The target is a DUF1826 domain-containing protein from Hyphomonadaceae, possibly just one domain of it. Its site consists mostly of loops, with a few strand residues.

Target sequence: MEPRLMRAIMAERSVAEGVVPDPTAARLCSGLAELVAEAGREKAELALWNRTLSQHSADAFANLDLCVFEDIRLQGAGVEVLVTLESKLNSLNWSRLVVEQVLEDVRAIIDASAFWSPHYALRLESVDDDACRKFHKDRTDIRLITTYRGAGTQWVDIASSESEPLIQDLATFDIGAFLGRRDGRAQRVFHRSPPIQSSDLSRLVLVLDIERPGWVSHSLKGAVQRIT

Starting nanobody: QVQLVESGGGLVQAGGSLRLSCAASGRIPSPDIMGWFRQAPGKEREFVAVVDWSGDNTDYAHSVKGRFTISRDNAKNTVYLQMNSLKPEDTAVYYCAVDRFTDDGELDRYWGQGTQVTVSS

Predicted starting complex, target first:
Amino acid sequence: MEPRLMRAIMAERSVAEGVVPDPTAARLCSGLAELVAEAGREKAELALWNRTLSQHSADAFANLDLCVFEDIRLQGAGVEVLVTLESKLNSLNWSRLVVEQVLEDVRAIIDASAFWSPHYALRLESVDDDACRKFHKDRTDIRLITTYRGAGTQWVDIASSESEPLIQDLATFDIGAFLGRRDGRAQRVFHRSPPIQSSDLSRLVLVLDIERPGWVSHSLKGAVQRIT
Amino acid sequence: QVQLVESGGGLVQAGGSLRLSCAASGRIPSPDIMGWFRQAPGKEREFVAVVDWSGDNTDYAHSVKGRFTISRDNAKNTVYLQMNSLKPEDTAVYYCAVDRFTDDGELDRYWGQGTQVTVSS
């Protein structure tokens, strides 16, 4: 992506990001520790951090060659995930800025959630289709998503009073912590992959699932998450 | 166009109860989600309650939890709001809404015309 175009996209996203969501659907946070804590309180279905990176870092992500990149999928305790992720990232021919940023993000999330002693599942994926473009809600405990390249996740609050549903964006580099399904409670926040853009560049997406002890997969009998 | 018709509003004393209903007419195939919103004079419309297609999963605005109960009857394509322990601050026009997730991944929302609820002190 051309640097001028990236700045223009980010400028428009900043204006749209000024919309304040309903606090029972989404809550704005100012860092990863607050984001994880707010997700754990479950007062809203989505906790958001509108994070920006330096232009130098953003350019490093935009210039990645994902042609030979194979998706990374890891799970385990925090130390196991971090050690293995570092080894896999260091084996890639990626800029040090990119590797250090991804590791810093994952480390900060793990540090902020470690007191729960959770199980983690991590995916770092190159995504070149919109197979997940239907709005859905996951069956995970807490799912953190950030996009390092390309358009970020879209979400909607069905409890919004707008005449037409307001589709909102996580910008590139924003971090969202989505609660999964909870039995006995109708779901308000749904998300999807953004529609395919004419740029055709692969998205680079990090997903980190935090599964706290005692969590069981919840199901919603509604058709929305299954059929859409 | 799909039409939603609310009924059951009216004037009631504080502490009293009302039951709102909203019937869908026209050709809405089984709405995925049905809910209630309200708009008090001089205020923005706000969420009240929602129920999924199964009728088993509900959610409520904090201000009405424990006092209001949402339910739906899929055979009649109707959603209900049982409002108990009414307070003057519940005075508003109440709107029903239905959401349908389309096959192409979009969300369609339909609104009723509203019914007035007035709670006198």

The site offers a hydrophobic patch (Phe135, Val156, Ile158, Pro165, Ile167, Phe190), accessible backbone from Ile158 to Ser163, and an arginine-rich loop from Arg181 to Arg188. All structures and binding effects here come from calculation, not experiment.

Each variant is compared with the reference, the best design so far. Substituted residues belong to the binder and their contact partners to the target. Numbering is sequential along each chain, not an antibody scheme.

Problem 1. Asp52 (CDR2) has no steady contact, and Glu106 (CDR3) forms a salt bridge with target Arg192. What follows from Asp52 to Glu and Glu106 to Asp?

Solution. Predicted binding is stronger, and this variant becomes the reference. Glu52 forms a salt bridge with Arg181, rests against Ala186 and hydrogen-bonds to the Gln187 backbone, probably thanks to its longer reach. Asp106 pairs with both Arg4 and Arg192. Either substitution could supply the gain.

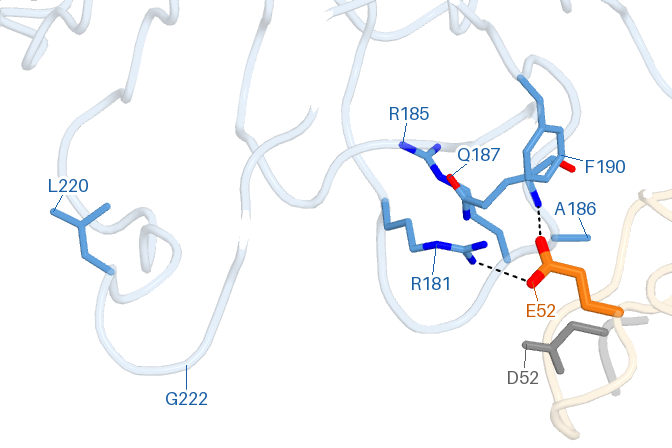
Asp52 (gray) to Glu (orange), with target residues including Arg181, Ala186 and Gln187 in blue. Each close-up shows one of several predicted models, with close polar atoms joined by dashes; only those that persist from model to model count as bonds in the text.

Problem 2. In CDR3, Leu107 touches target Phe135, Val156 and Pro165. Arg109 lies against Pro165 and hydrogen-bonds to the backbone of Ile158, Ser160 and Glu162. How do Leu107 to Val and Arg109 to Lys fare?

Solution. The calculation strongly disfavors them and finds no reliable binding arrangement. Lysine keeps the charge but probably cannot reproduce arginine's spread of hydrogen bonds. Valine's effect is not isolated.

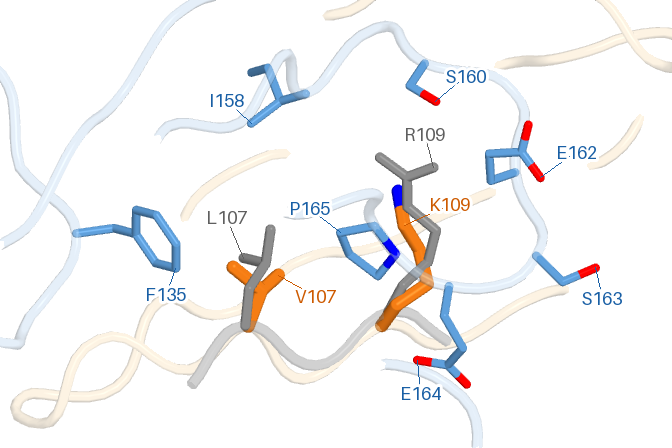
Leu107 to Val and Arg109 to Lys, overlaid on the reference near target Phe135, Ile158 and Pro165.

Problem 3. Asp103 (CDR3) pairs with target Lys134, while Arg109 holds the target backbone. What about Asp103 to Trp with Arg109 to Trp?

Solution. Predicted binding is much weaker, with no dependable pose. The bulky indoles probably sacrifice both the salt bridge and the hydrogen-bond network.

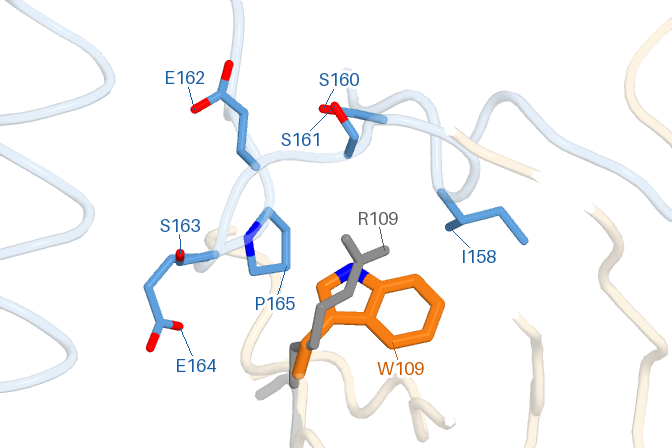
Arg109 to Trp, overlaid on the reference near target Ile158, Ser160 and Glu162.

Problem 4. Ile33 (CDR1) touches target Ile158, whose backbone Arg109 bonds to. Do Ile33 to Leu and Arg109 to Val help or hurt?

Solution. They are expected to hurt greatly, leaving the binder's placement uncertain. Valine's side chain cannot donate hydrogen bonds, a plausible cause, though leucine's different branching may contribute.

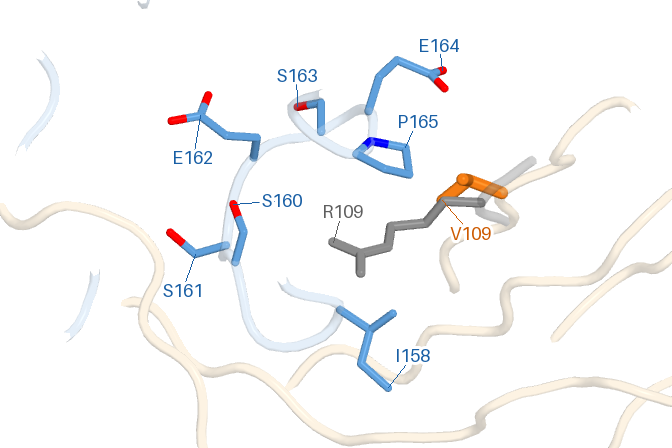
Arg109 to Val, overlaid on the reference near target Ile158, Ser160 and Pro165.

Problem 5. Asn57 (CDR2) bonds to the backbone of target Gly184 and Arg185 and touches Ala186. Asp106 pairs with Arg4 and Arg192. What do Asn57 to Thr and Asp106 to Arg do?

Solution. By the model, this variant is far less likely to bind, and its contacts are unresolved. Threonine may fall short of the backbone, while Arg106 may repel the target's arginines.

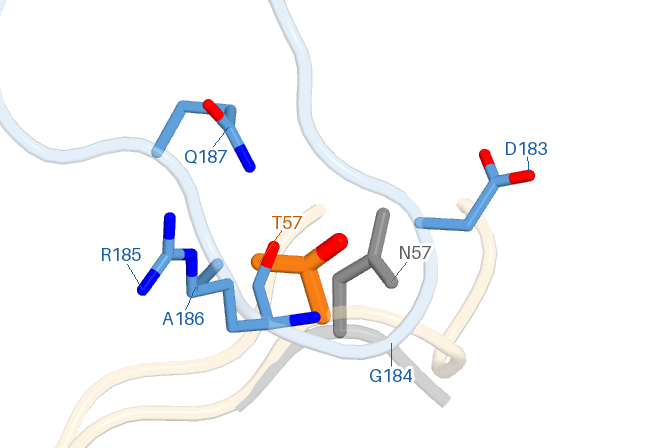
Asn57 to Thr, overlaid on the reference near target Gly184, Arg185 and Ala186.

Problem 6. Asp56 (CDR2) has no steady partner in the reference, and the Gly105 backbone (CDR3) bonds to target Arg192. How does Asp56 to Thr with Gly105 to Thr compare?

Solution. The pair is heavily disfavored by the calculation, which settles on no trustworthy pose. A branched side chain may crowd position 105 or forbid a backbone shape that glycine allows.

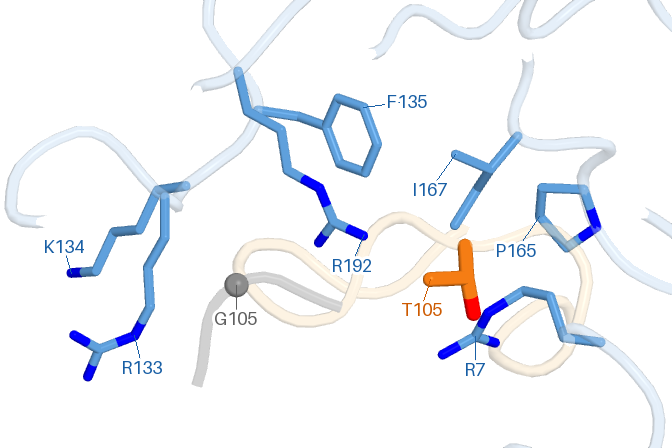
Gly105 to Thr, overlaid on the reference near target Arg133, Phe135 and Arg192.

Problem 7. Gly105 bonds to target Arg192, and Arg109 to the loop around Ser160. What results from Gly105 to Ala and Arg109 to Gly?

Solution. Predicted binding is far weaker, and the interface is uncertain. Losing arginine's whole side chain could suffice, so alanine's effect remains unknown.

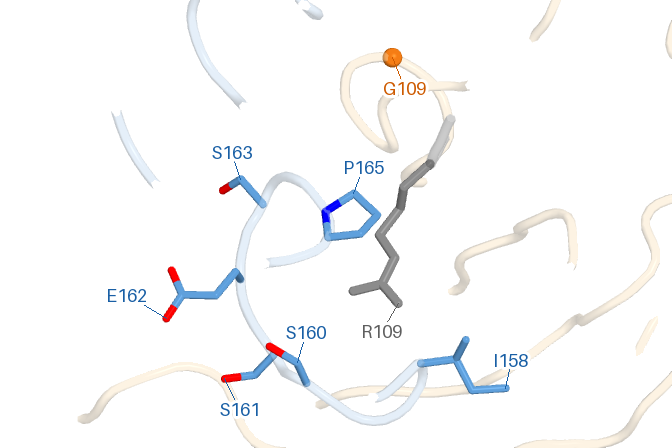
Arg109 to Gly, overlaid on the reference near target Ile158, Ser160 and Glu162.

Problem 8. Glu52 pairs with target Arg181, and Asp106 with Arg4 and Arg192. What is expected of Glu52 to Arg and Asp106 to Glu?

Solution. They are expected to hurt badly, and no reliable complex emerges. The starting interface accommodates Glu106, so repulsion between binder Arg52 and target Arg181 is the likelier cause.

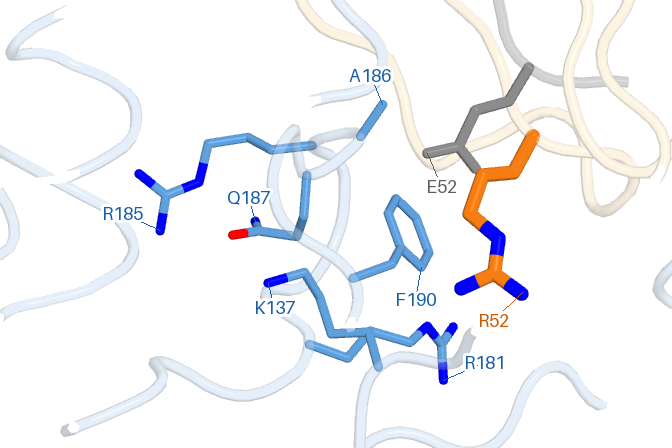
Glu52 to Arg, near target Arg181, Ala186 and Gln187.

Problem 9. Asp103 pairs with target Lys134, and Gly105 bonds to Arg192. How do Asp103 to Glu and Gly105 to Asp fare?

Solution. The model finds binding much less likely and cannot place the binder with confidence. Despite nearby positive charges, position 105 may not tolerate a side chain. The longer Glu103 could also misalign its salt bridge.

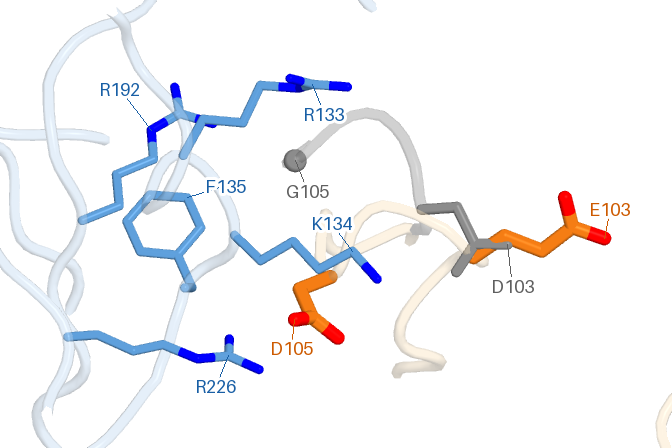
Asp103 to Glu and Gly105 to Asp, overlaid on the reference near target Lys134 and Arg192.

Problem 10. Glu52 engages target Arg181, Ala186 and Gln187, while Asp59 (CDR2) only grazes Ala186 and Arg188. What about Glu52 to Arg with Asp59 to Asn?

Solution. The calculation strongly disfavors this variant, leaving its pose unsettled. Both substitutions remove negative charge beside an arginine-rich loop, and the reversal at 52 probably matters more.

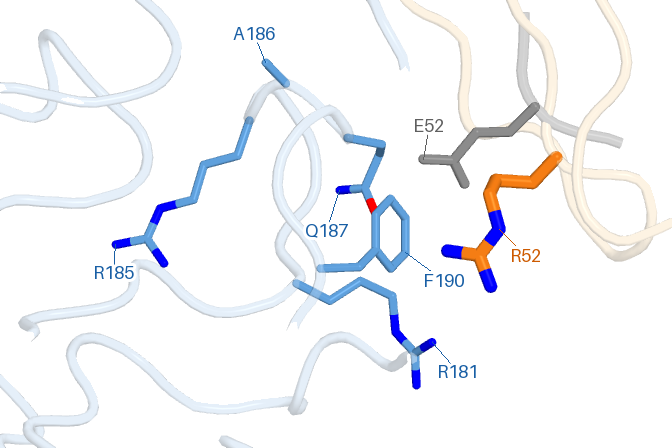
Glu52 to Arg, beside target Arg181, Arg185 and Gln187.

Problem 11. Phe101 (CDR3) sits against target Phe135 and Phe190, and Glu52 pairs with Arg181. What do Glu52 to Arg and Phe101 to Met do?

Solution. Predicted binding is much weaker, without a dependable structure. All three Arg52 variants fare poorly, which implicates that residue and says little about methionine.

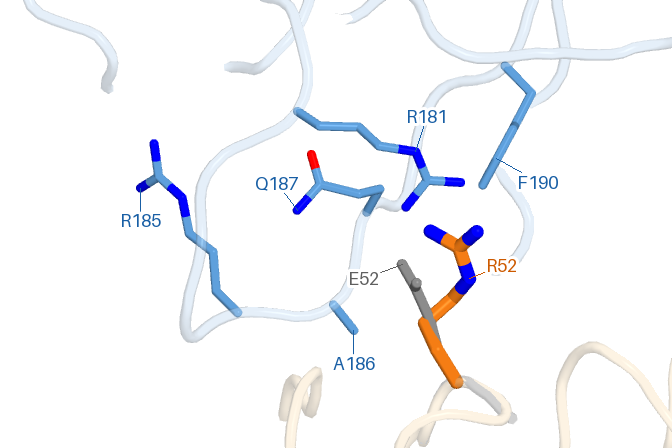
Glu52 to Arg, overlaid on the reference near target Arg181, Ala186 and Phe190.

Problem 12. In CDR3, Asp99 just brushes target Ile158, and Asp108 has no steady contact. Do Asp99 to Thr and Asp108 to Glu help or hurt?

Solution. They are expected to help, and both enter the reference. Thr99 and binder Phe101 now press against Ile158, and binder Asn57 against Gly184, although Asp106 loses its bridge to Arg4. Glu108 still has no steady partner. Threonine plausibly suits the hydrophobic neighbor better than aspartate, but its effect is not isolated.

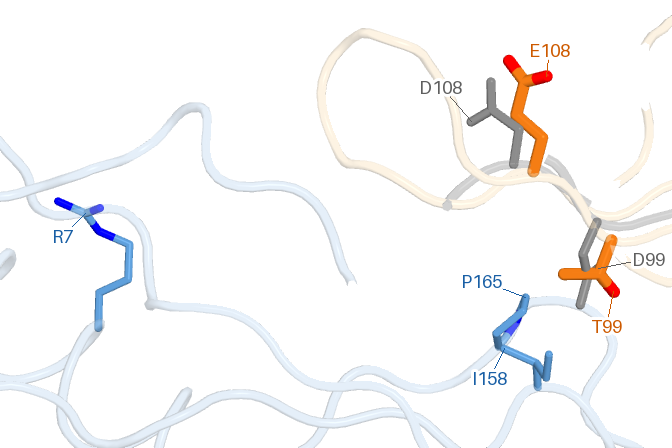
Asp99 to Thr and Asp108 to Glu, with target Arg7, Ile158 and Pro165.

Problem 13. Asn57 bonds to the backbone of target Gly184 and Arg185. Phe101 touches Phe135, Ile158 and Phe190. What follows from Asn57 to Asp and Phe101 to Tyr?

Solution. Binding becomes far less likely, by the model, and no contacts can be trusted. Aspartate lacks asparagine's hydrogen-bond donor, and tyrosine adds a hydroxyl among nonpolar residues. Either could be responsible.

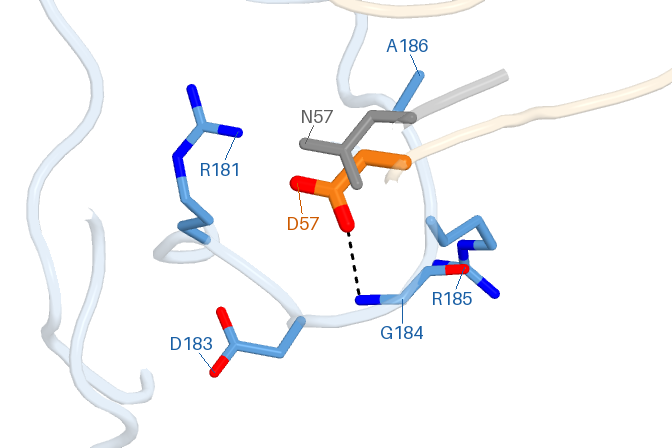
Asn57 to Asp, near target Asp183, Gly184 and Arg185.

Problem 14. Leu107 touches target Phe135, Val156 and Pro165, and Arg109 holds the neighboring backbone. How does Leu107 to Trp with Arg109 to Tyr compare?

Solution. It is sharply disfavored by the calculation, with no convincing pose. Tryptophan may overfill the patch, and tyrosine is unlikely to replace arginine's several donors.

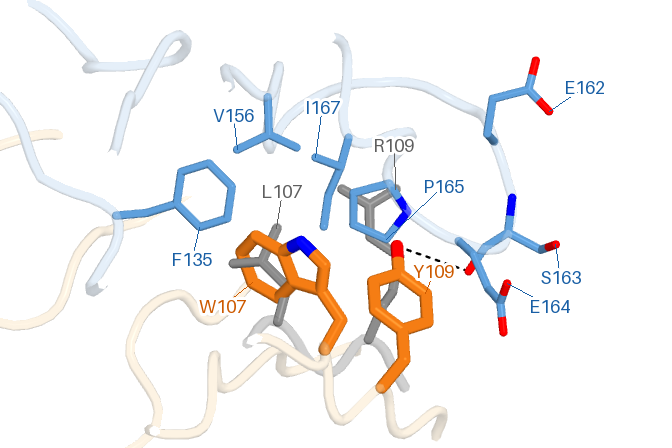
Leu107 to Trp and Arg109 to Tyr, near target Phe135, Val156 and Pro165.

Problem 15. Phe101 and Leu107 both touch the hydrophobic patch, sharing target Phe135. What results from Phe101 to Leu and Leu107 to Val?

Solution. Predicted binding is much stronger, making this the reference. Leu101 retains Phe135, Ile158 and Phe190, while Val107 retains Phe135, Val156 and Pro165 and adds Ile167. Binder Thr99 gains a hydrogen bond to the Ile158 backbone. Binder Arg45, Asn57 and Asp106 lose polar links to Ser163, Arg185 and Arg192, respectively. The smaller pair may seat CDR3 more snugly, outweighing those losses. Valine's presence here also points toward Lys109 as the trouble in Problem 2.

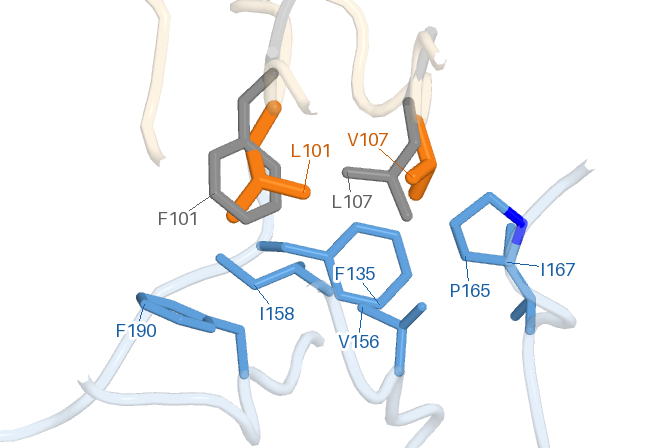
Phe101 to Leu and Leu107 to Val, with target Phe135, Val156, Ile158, Ile167 and Phe190.

Problem 16. Glu52 now touches target Ala186 and bonds to the Gln187 backbone, while Arg109 still bonds to Ile158, Ser160 and Glu162. What about Glu52 to Trp with Arg109 to Met?

Solution. The pair is expected to hurt severely and yields no reliable pose. Methionine cannot supply arginine's hydrogen bonds, and tryptophan may crowd the loop around Ala186.

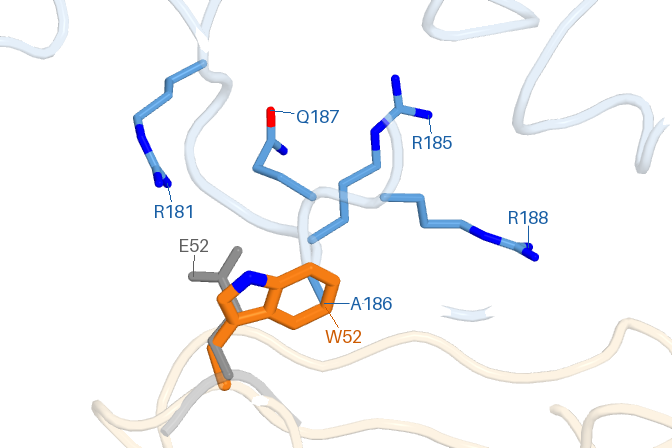
Glu52 to Trp, overlaid on the reference near target Arg181, Ala186 and Gln187.

The best design is the variant from Problem 15, with far stronger predicted binding than the start. It carries Asp52 to Glu, Asp99 to Thr, Phe101 to Leu, Glu106 to Asp, Leu107 to Val and Asp108 to Glu.

Final sequence: QVQLVESGGGLVQAGGSLRLSCAASGRIPSPDIMGWFRQAPGKEREFVAVVEWSGDNTDYAHSVKGRFTISRDNAKNTVYLQMNSLKPEDTAVYYCAVTRLTDDGDVERYWGQGTQVTVSS

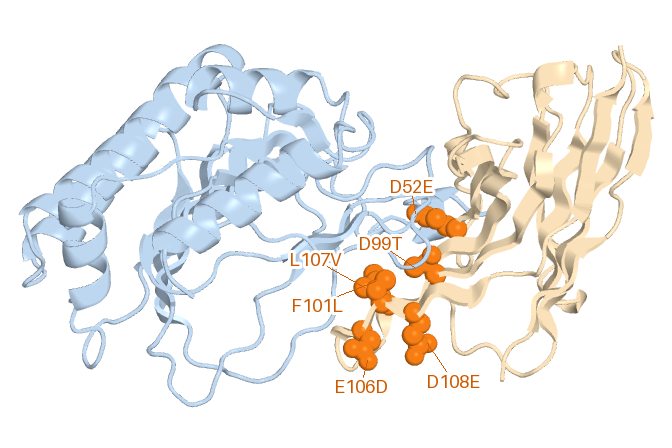
The final complex, with the target pale blue, the binder pale orange and side chains changed from the start as orange spheres.

For this target, the predictions favor compact aliphatic side chains, Leu101 with Val107, on the hydrophobic patch, and neutral Thr99 alongside. They favor hydrogen bonds to the target's backbone through Arg109, Asn57 and Glu52, with acidic Asp103 facing target Lys134 and Gly105 beside target Arg192. Binder Ile33, Phe37, Arg45, Thr58 and Trp111 complete the modelled interface.

The predictions argue against replacing Arg109, even with lysine, adding a side chain at 105, placing arginine at 52 or 106, or putting tryptophan at 52, 103 or 107. Because every variant pairs two substitutions, these preferences for single positions remain inferences.